# A nanobody against a DUF6916 protein, swap by swap

The starting design is a 123-residue nanobody that lays its CDR3 loop along a strand of its target, a DUF6916 domain-containing protein from the Telluria group.

Target sequence: MSTVVSYFQARLGAEFLIAGSALSLVLTEVQPTANPCAFALTFQGPATPELEQQTIILERNGDDAIAIFIVPAGCNSAGMLYHAVFNN

Starting nanobody: EVQLLESGGGEVQPGGSLRLSCAASGFTFSRYYMSWYRQAPGKQREWVSTILPDGTTHYAESVKGRFTISRDNAKNTLYLQMSSLRAEDTAVYYCAKHEEYGGVVFFGGDAYWGQGTLVTVKP

Backbone model:
């Protein structure tokens, strides 16, 4: 049975365009949380701009667009990291 | 049953304005993401704008600054105010209601669509 978690697992490493912008995020992790019903995503973004928490619309060729709420989650040498949590 | 009925389309000169409306019924309008899409002859349907339940708006780059999406929850009506219209804006415009799954909204095949309203911007 298809689930939200399986949607994202199939797209690990994929690049998503933020709709209405020139920015892209790369999905780097899909991980369970302490809540057994919830999963967390990690997106790798560039160092600039730094996005505040917000709902974004993500686009990818061959997929319908999605909307998801992201929160800044620190940074690494490649740039800013963002988390999103969803129930499965 | 979910029903979406678009209106307000017509012919307009370049630089002109039109206001589209979408009358919604069959669901709790205020709780859902609502969007406008358009489809020009020979092209795939393209996303134009989305408004969230909290009033947050998003726009495709091609329409930013020219189009304004809004909603009136008391009237169950979605609007698109279009200005500075160009020939490339000629299309059938569709209202869409989106479903949410686990806090993620998927825009696509299981969305509900209206019948569309034609906007023609004369060359």
């Amino acid at each position: 049975m298809s689930t939200v978690v399986s949607y994202f697992q199939a797209r690990l490493g994929a690049e998503f365009l933020i709709a209405g912008s020139a920015l892209s995020l790369v999905l780097t992790e899909v991980q369970p949380t302490a809540n057994p019903c919830a999963f967390a995503l990690t997106f790798q973004g560039p160092a600039t701009p730094e996005l505040e928490q917000q709902t974004i619309i993500l686009e990818r060729n061959g997929d319908d667009a999605i909307a998801i709420f992201i929160v800044p989650a620190g940074c690494n040498s490649a740039g800013m990291l963002y988390h999103a949590v969803f129930n499965n | 049953e979910v029903q979406l009925l678009e209106s307000g389309g017509g012919e307009v000169q370049p630089g002109g304005s039109l206001r589209l409306s979408c009358a919604a019924s069959g669901f709790t309008f205020s709780r859902y993401y609502m969007s406008w899409y358009r489809q020009a002859p020979g092209k795939q349907r393209e996303w134009v704008s989305t408004i969230l339940p909290d009033g947050t708006t998003h726009y495709a780059e091609s329409v930013k600054g020219r189009f304004t999406i809004s909603r009136d929850n008391a009237k169950n009506t979605l609007y698109l105010q279009m200005s500075s219209l160009r020939a490339e804006d000629t299309a059938v415009y569709y209202c869409a209601k989106h479903e949410e799954y686990g806090g993620v909204v998927f825009f696509g095949g299981d969305a509900y669509w209206g019948q569309g309203t034609l906007v023609t911007v004369k060359p």

Residues are numbered sequentially along each chain, without an antibody scheme. In CDR3, Gly102, Val105 and Phe107 form backbone-to-backbone hydrogen bonds with the target's Asn87, Ala67 and Ala65, respectively, while Val104 nestles among target Phe8, Ile66, Ile68 and Phe86. The binder's Trp47, Thr50, His58 and Phe107 gather around target Ile57, and its Tyr33 and Leu52 rest on target Thr55.

All the structures here are computer models, and every effect on binding is predicted from them rather than measured. Each variant is built from, and compared with, the best design so far, which we call the incumbent.

## CDR2 and CDR3 along the target's strands

What does H58L do to binding? It is predicted to impair it severely. In CDR2, His58 lies against target Ile57 and hydrogen-bonds to the backbone of target Thr55. With leucine, the nanobody cannot be placed reliably, so there are no new contacts to inspect. Hydrophobic bulk alone may be a poor substitute for the flat, polar ring.

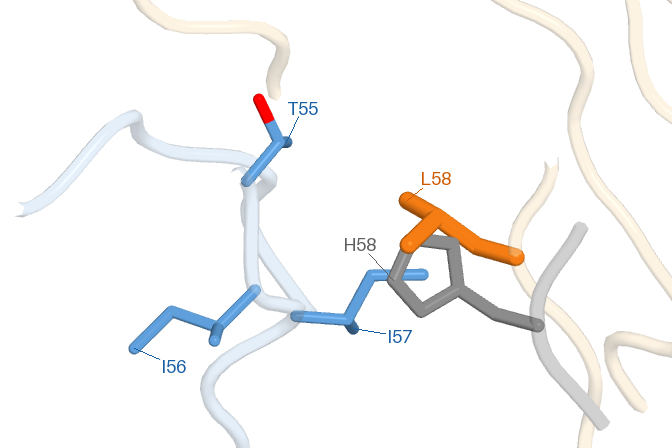
H58L beside target Thr55, Ile56 and Ile57, with the old side chain in gray, the new one in orange and target residues in blue. Throughout, dashed lines are the polar contacts of just the one model drawn; the text goes by what most predictions agree on, which may be fewer bonds.

Does the F106M variant bind more tightly than the incumbent? No, its predicted affinity is much diminished. Phe106 in CDR3 sits between the target's helical Tyr7 and strand residue Ile66. Methionine reaches both, plus target Val4, but the binder's Val104 loses Phe8 and Ile66, and its Tyr33 loses Thr55. The rigid ring may help position its neighbours.

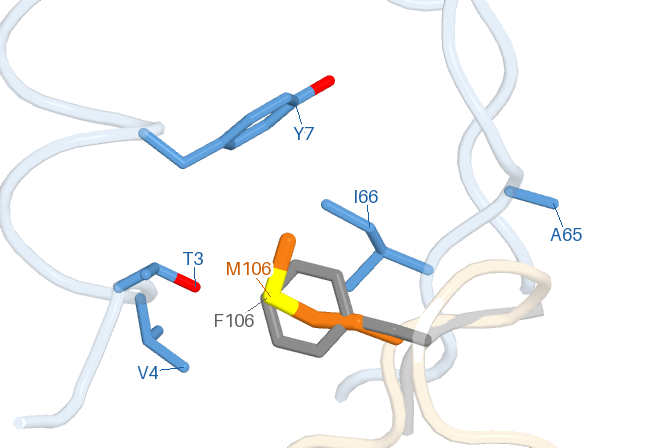
F106M with target Val4, Tyr7 and Ile66.

Does G109R make a better or a worse binder? A better one, by prediction, and it becomes the incumbent. Gly109 in CDR3 only grazes target Asp64, whereas arginine hydrogen-bonds to it through its own backbone and leans on target Met1. A long, positive side chain plausibly suits this acidic neighbourhood. The gain comes despite lost binder-to-target contacts: Trp47 with Ile57, His58 with Thr55, and Val104 with Ile66.

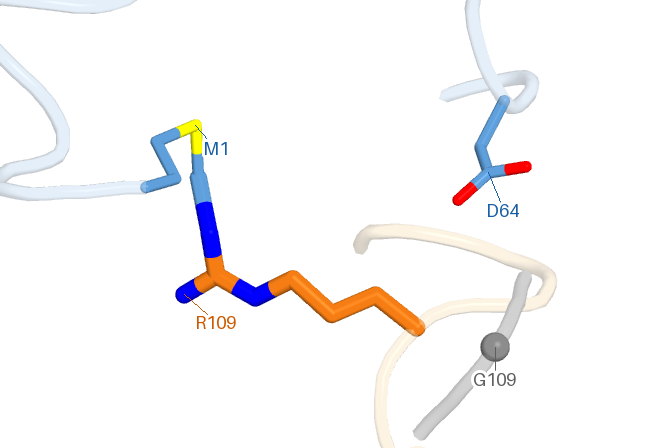
G109R with target Met1 and Asp64.

Does F107L raise, lower or preserve binding? It is expected to lower it. Phe107 in CDR3 spans target Ile57, Ala65, Ile66 and Ala67. Leucine keeps the backbone bond to Ala65 but covers only the first two, and the binder's Arg109 loses its bond to Asp64. Its Trp47 and His58 recover their earlier contacts, apparently too little to offset the smaller footprint.

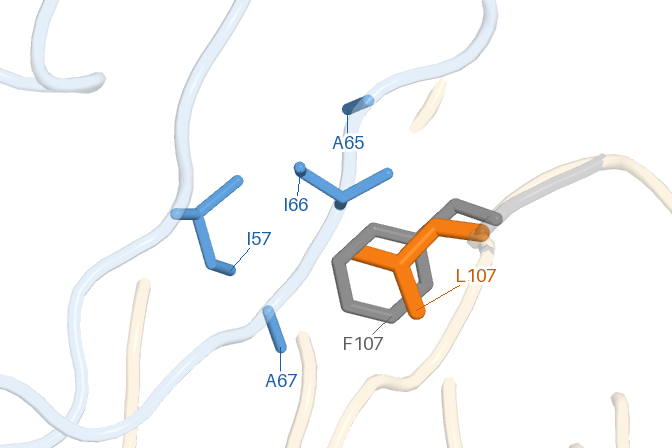
F107L with target Ile57, Ala65, Ile66 and Ala67.

Would H58T hurt how the nanobody sticks? Yes, it is predicted to hurt badly. The incumbent's His58 touches target Ile57, and so does threonine, while the binder's Val105 even gains contact with target Ala67. The contacts do not explain this drop.

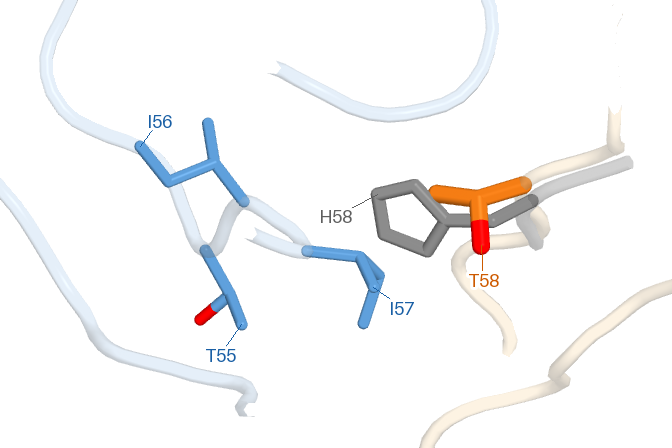
H58T with target Thr55, Ile56 and Ile57.

Does T50S tend to improve or spoil binding? In the models, it tends to spoil it. Thr50 in CDR2 presses against target Ile57, which serine hardly reaches, and the binder's Tyr33 also slips off target Thr55. Threonine's extra methyl group probably helps enclose the isoleucine.

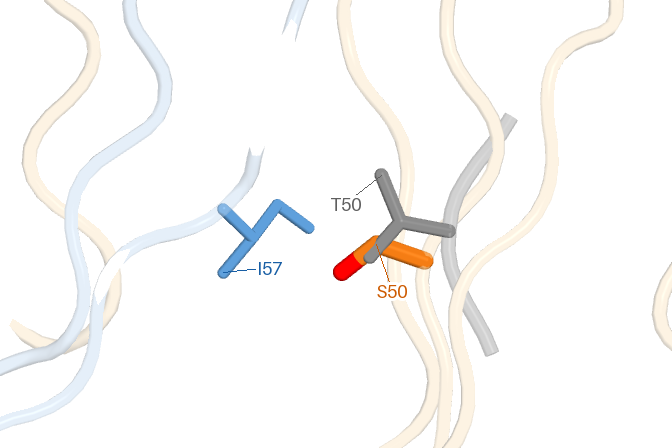
T50S with target Ile57.

## Around the target's Tyr7, Ala67 and N-terminus

How does F106I affect binding? It sharply impairs predicted binding. Isoleucine keeps target Tyr7 and adds Val4, but gives up Ile66. Elsewhere in the binder, Tyr101 replaces Val104 against target Val4, Arg109 gains a bond to target Ser2, and Gly102 loses its bond to target Asn87. A branched side chain seems unable to bridge helix and strand as the ring does.

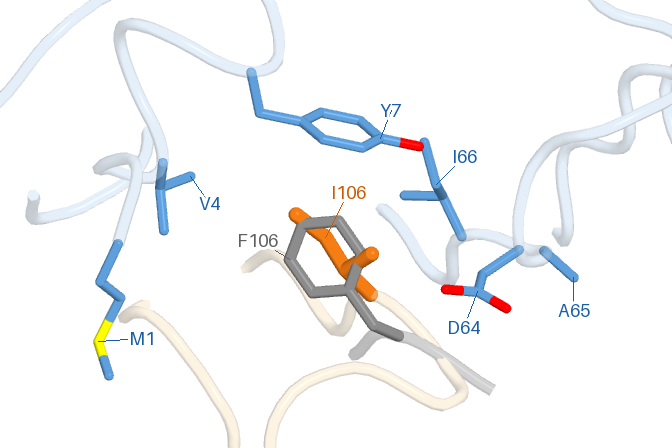
F106I with target Val4, Tyr7 and Ile66.

Does the Y33V variant show enhanced affinity? No, its computed affinity is diminished. Tyr33 in CDR1 reaches target Thr55 and Ala67, while valine, presumably too short, makes no lasting contact. The binder's Val104 and Val105 pick up some packing, but its Arg109 loses the bond to target Asp64.

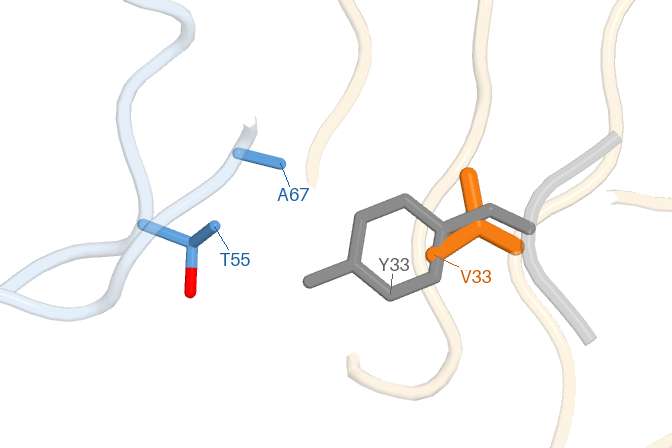
Y33V with target Thr55 and Ala67.

Is the binder better or worse with V105I? Far worse, according to the prediction. Isoleucine retains this CDR3 position's backbone bond to target Ala67 and adds packing there. However, the binder's Tyr33 loses target Thr55 and its Arg109 loses the Asp64 bond, even as Trp47 and His58 regain contacts. The added bulk may shift the fit, though these mixed changes hardly explain so large a penalty.

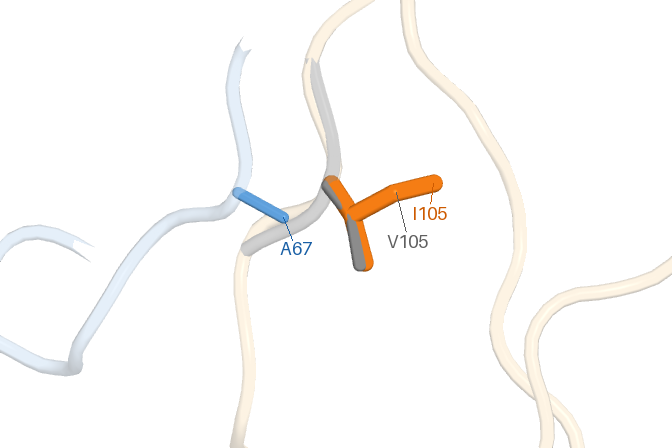
V105I with target Ala67.

Will F106L raise binding, lower it or leave it alone? The models say it lowers it. Leucine keeps target Tyr7 and Ile66 and adds Val4. Around it, the binder's Tyr101 takes over the Asn87 bond from Gly102 and the Val4 contact from Val104, while Tyr33 loses target Thr55. The penalty is milder than with methionine or isoleucine, but touching the same residues apparently does not reproduce the ring's fit.

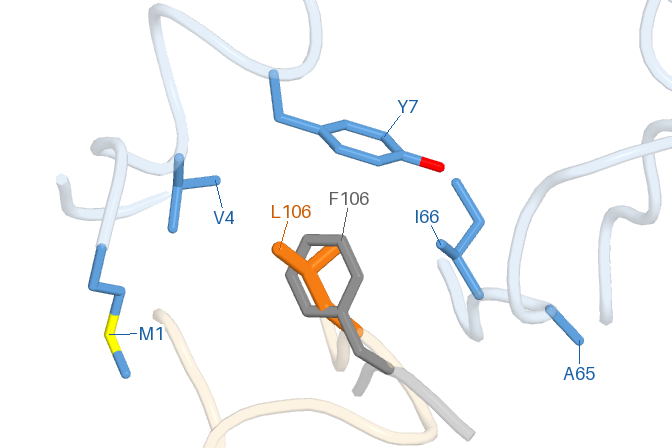
F106L with target Val4, Tyr7 and Ile66.

Would R109F weaken the nanobody's hold? Yes, it is predicted to. Phenylalanine still rests on target Met1, and the binder's Trp47 regains target Ile57, but the backbone bond to target Asp64 disappears. This suggests that arginine offers more than bulk, perhaps through its charge or its ability to donate hydrogen bonds.

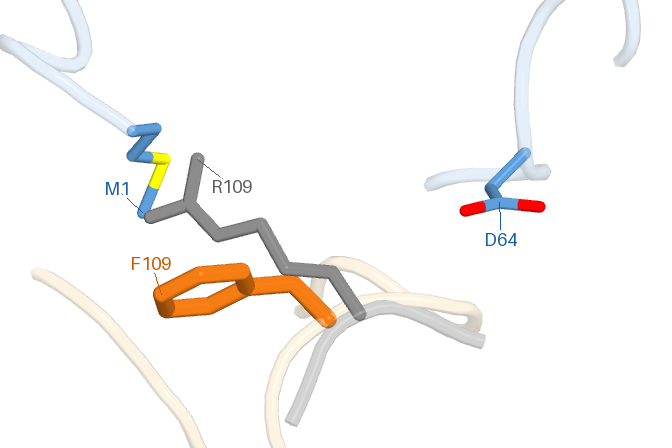
R109F with target Met1 and Asp64.

Is F106V likely to improve binding or spoil it? It is expected to spoil it badly. Where phenylalanine links target Tyr7 and Ile66, valine leaves the complex without a dependable modelled arrangement. It is plausibly too small to fill the ring's space.

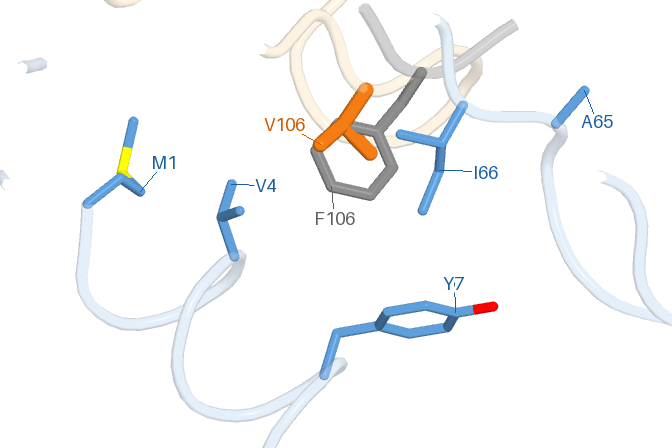
F106V with target Val4, Tyr7 and Ile66.

## CDR3 and the target's Asp64 loop

What does G108K do for binding? It is predicted to improve it greatly, and this variant, which also carries Arg109, becomes the incumbent. Gly108 in CDR3 merely brushes target Asp64, but lysine lies against it and adds a hydrogen bond from its backbone. The binder's Phe107 backbone now bonds to Asp64 too, its Arg109 bonds to the backbone of target Ser2, and its Trp47 returns to target Ile57. Replacing a flexible glycine may steady the loop around the aspartate. The positive charge could also help, although no salt bridge appears.

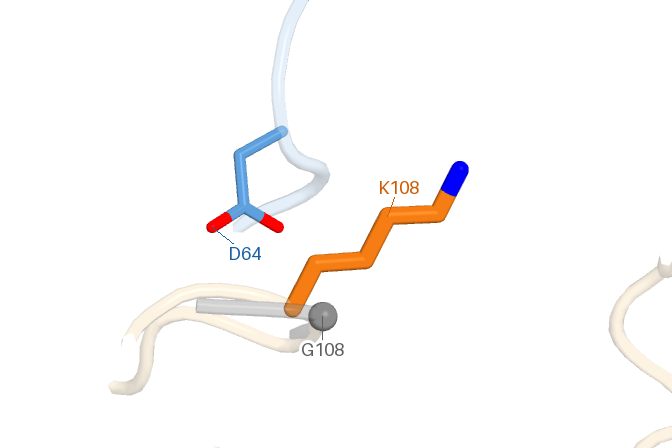
G108K with target Asp64.

With Lys108 in place, does F107L enhance affinity? No, modelled affinity falls steeply. Leucine preserves the backbone bonds to target Asp64 and Ala65, yet again misses Ile66 and Ala67, and the binder's Arg109 lets go of target Ser2. Those backbone bonds seem unable to make up for the ring's coverage.

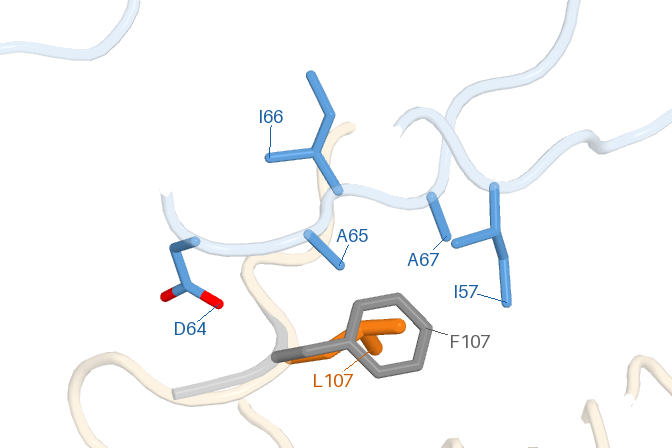
F107L with target Ile57 and Asp64 through Ala67.

Does R109G, a return to the starting residue, give a better or a worse binder? A much worse one, the prediction says. Glycine still makes the backbone bond to target Asp64, but has no side chain to reach the backbone of target Ser2. With no other contact changing, the arginine side chain itself appears to matter.

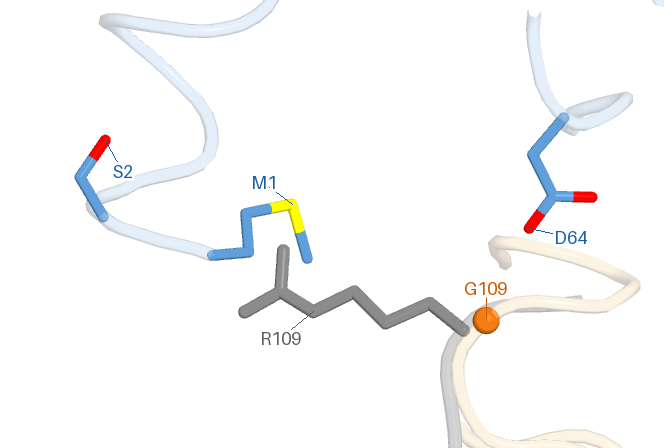
R109G with target Met1, Ser2 and Asp64.

Does binding rise, fall or hold with F107K? It is predicted to fall a long way. Phenylalanine covers the nonpolar side chains of target Ile57, Ala65, Ile66 and Ala67, and the lysine variant finds no convincing placement. Even with Asp64 nearby, a charge probably sits poorly on this greasy patch.

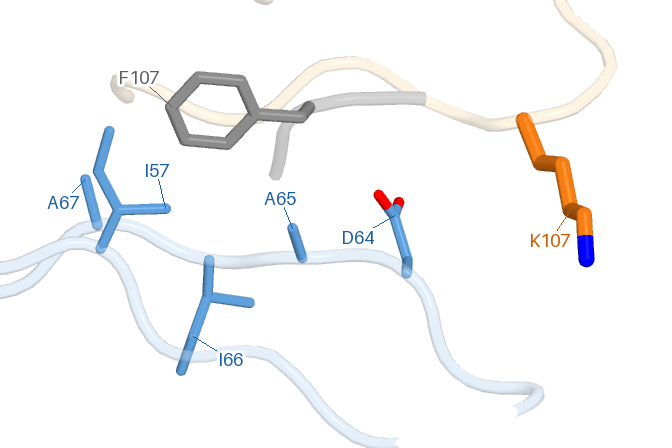
The F107K variant laid onto the incumbent's pose, with target Ile57 and Asp64 through Ala67.

Would F107I hurt binding? Yes, the expected loss is large. Like leucine, isoleucine holds target Ile57 and Ala65 but misses Ile66 and Ala67. Binder positions 107, 108 and 109 all lose their backbone bonds to target Asp64, and Arg109 loses target Ser2. Arg109 does gain a salt bridge with Asp64, which seemingly cannot replace the lost packing and hydrogen bonds.

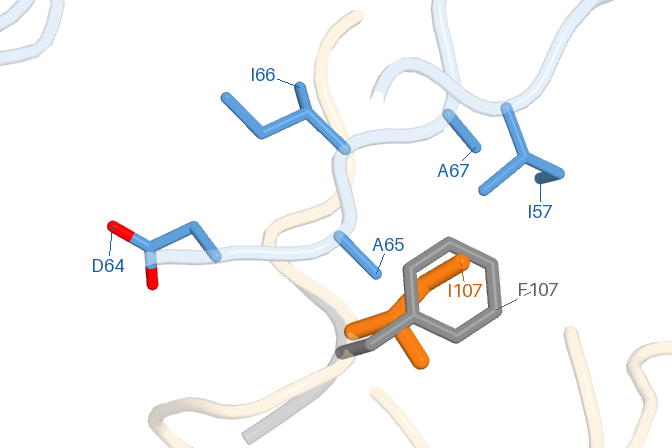
F107I with target Ile57 and Asp64 through Ala67.

Does F106V tend to improve or spoil binding alongside Lys108? It again spoils predicted binding severely. The incumbent's Phe106 touches target Asp64 as well as Tyr7 and Ile66, while valine yields no trustworthy complex. The added bonds around Asp64 do not appear to make the ring dispensable.

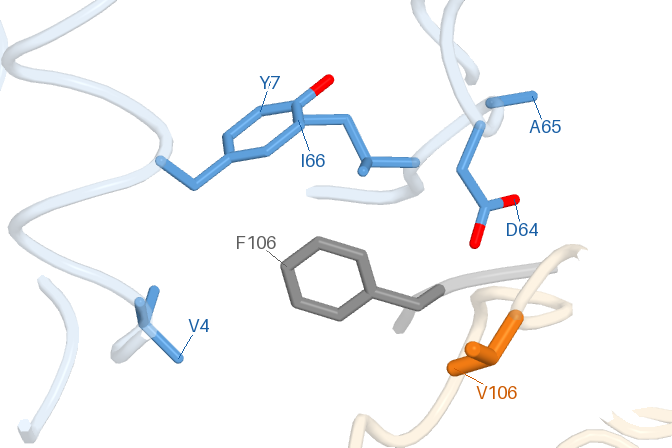
The F106V variant laid onto the incumbent's pose, with target Tyr7, Asp64 and Ile66.

## The whole interface

The best design combines G109R and G108K, and is predicted to bind far better than the start, with a confidently modelled interface.

Final nanobody: EVQLLESGGGEVQPGGSLRLSCAASGFTFSRYYMSWYRQAPGKQREWVSTILPDGTTHYAESVKGRFTISRDNAKNTLYLQMSSLRAEDTAVYYCAKHEEYGGVVFFKRDAYWGQGTLVTVKP

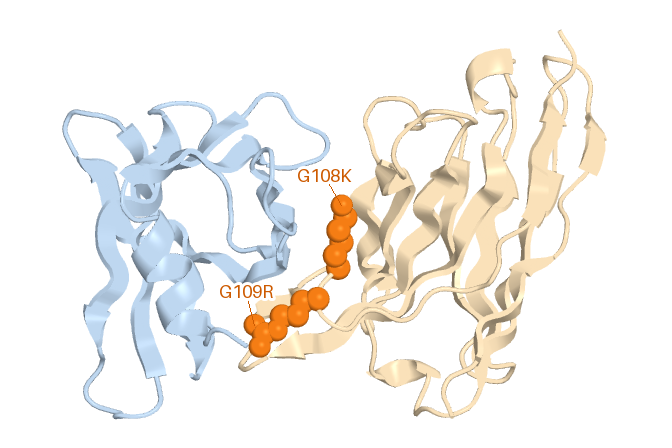
The final complex, with the target in pale blue, the binder in pale orange and the side chains from G108K and G109R as orange spheres.

The predictions favor a CDR3 that pairs its backbone with target Ala65 and Ala67 and presents two aromatic rings: Phe106 between target Tyr7 and Ile66, and Phe107 across target Ile57 and Ala65 through Ala67. Just beyond them, long, positive side chains do better than glycine. Lys108 lies against target Asp64, Arg109 reaches target Ser2, and the binder's backbone from 107 to 109 hydrogen-bonds to the aspartate.

Around that core, the models favor keeping the binder's long Tyr33, its His58 ring, threonine over serine at 50 and the compact Val105. Its Val104 and Trp47 also make hydrophobic contacts, though neither is varied here. The changes to avoid, by these predictions, are aliphatic replacements for either phenylalanine, lysine at 107, extra bulk at 105, and glycine or phenylalanine at 109.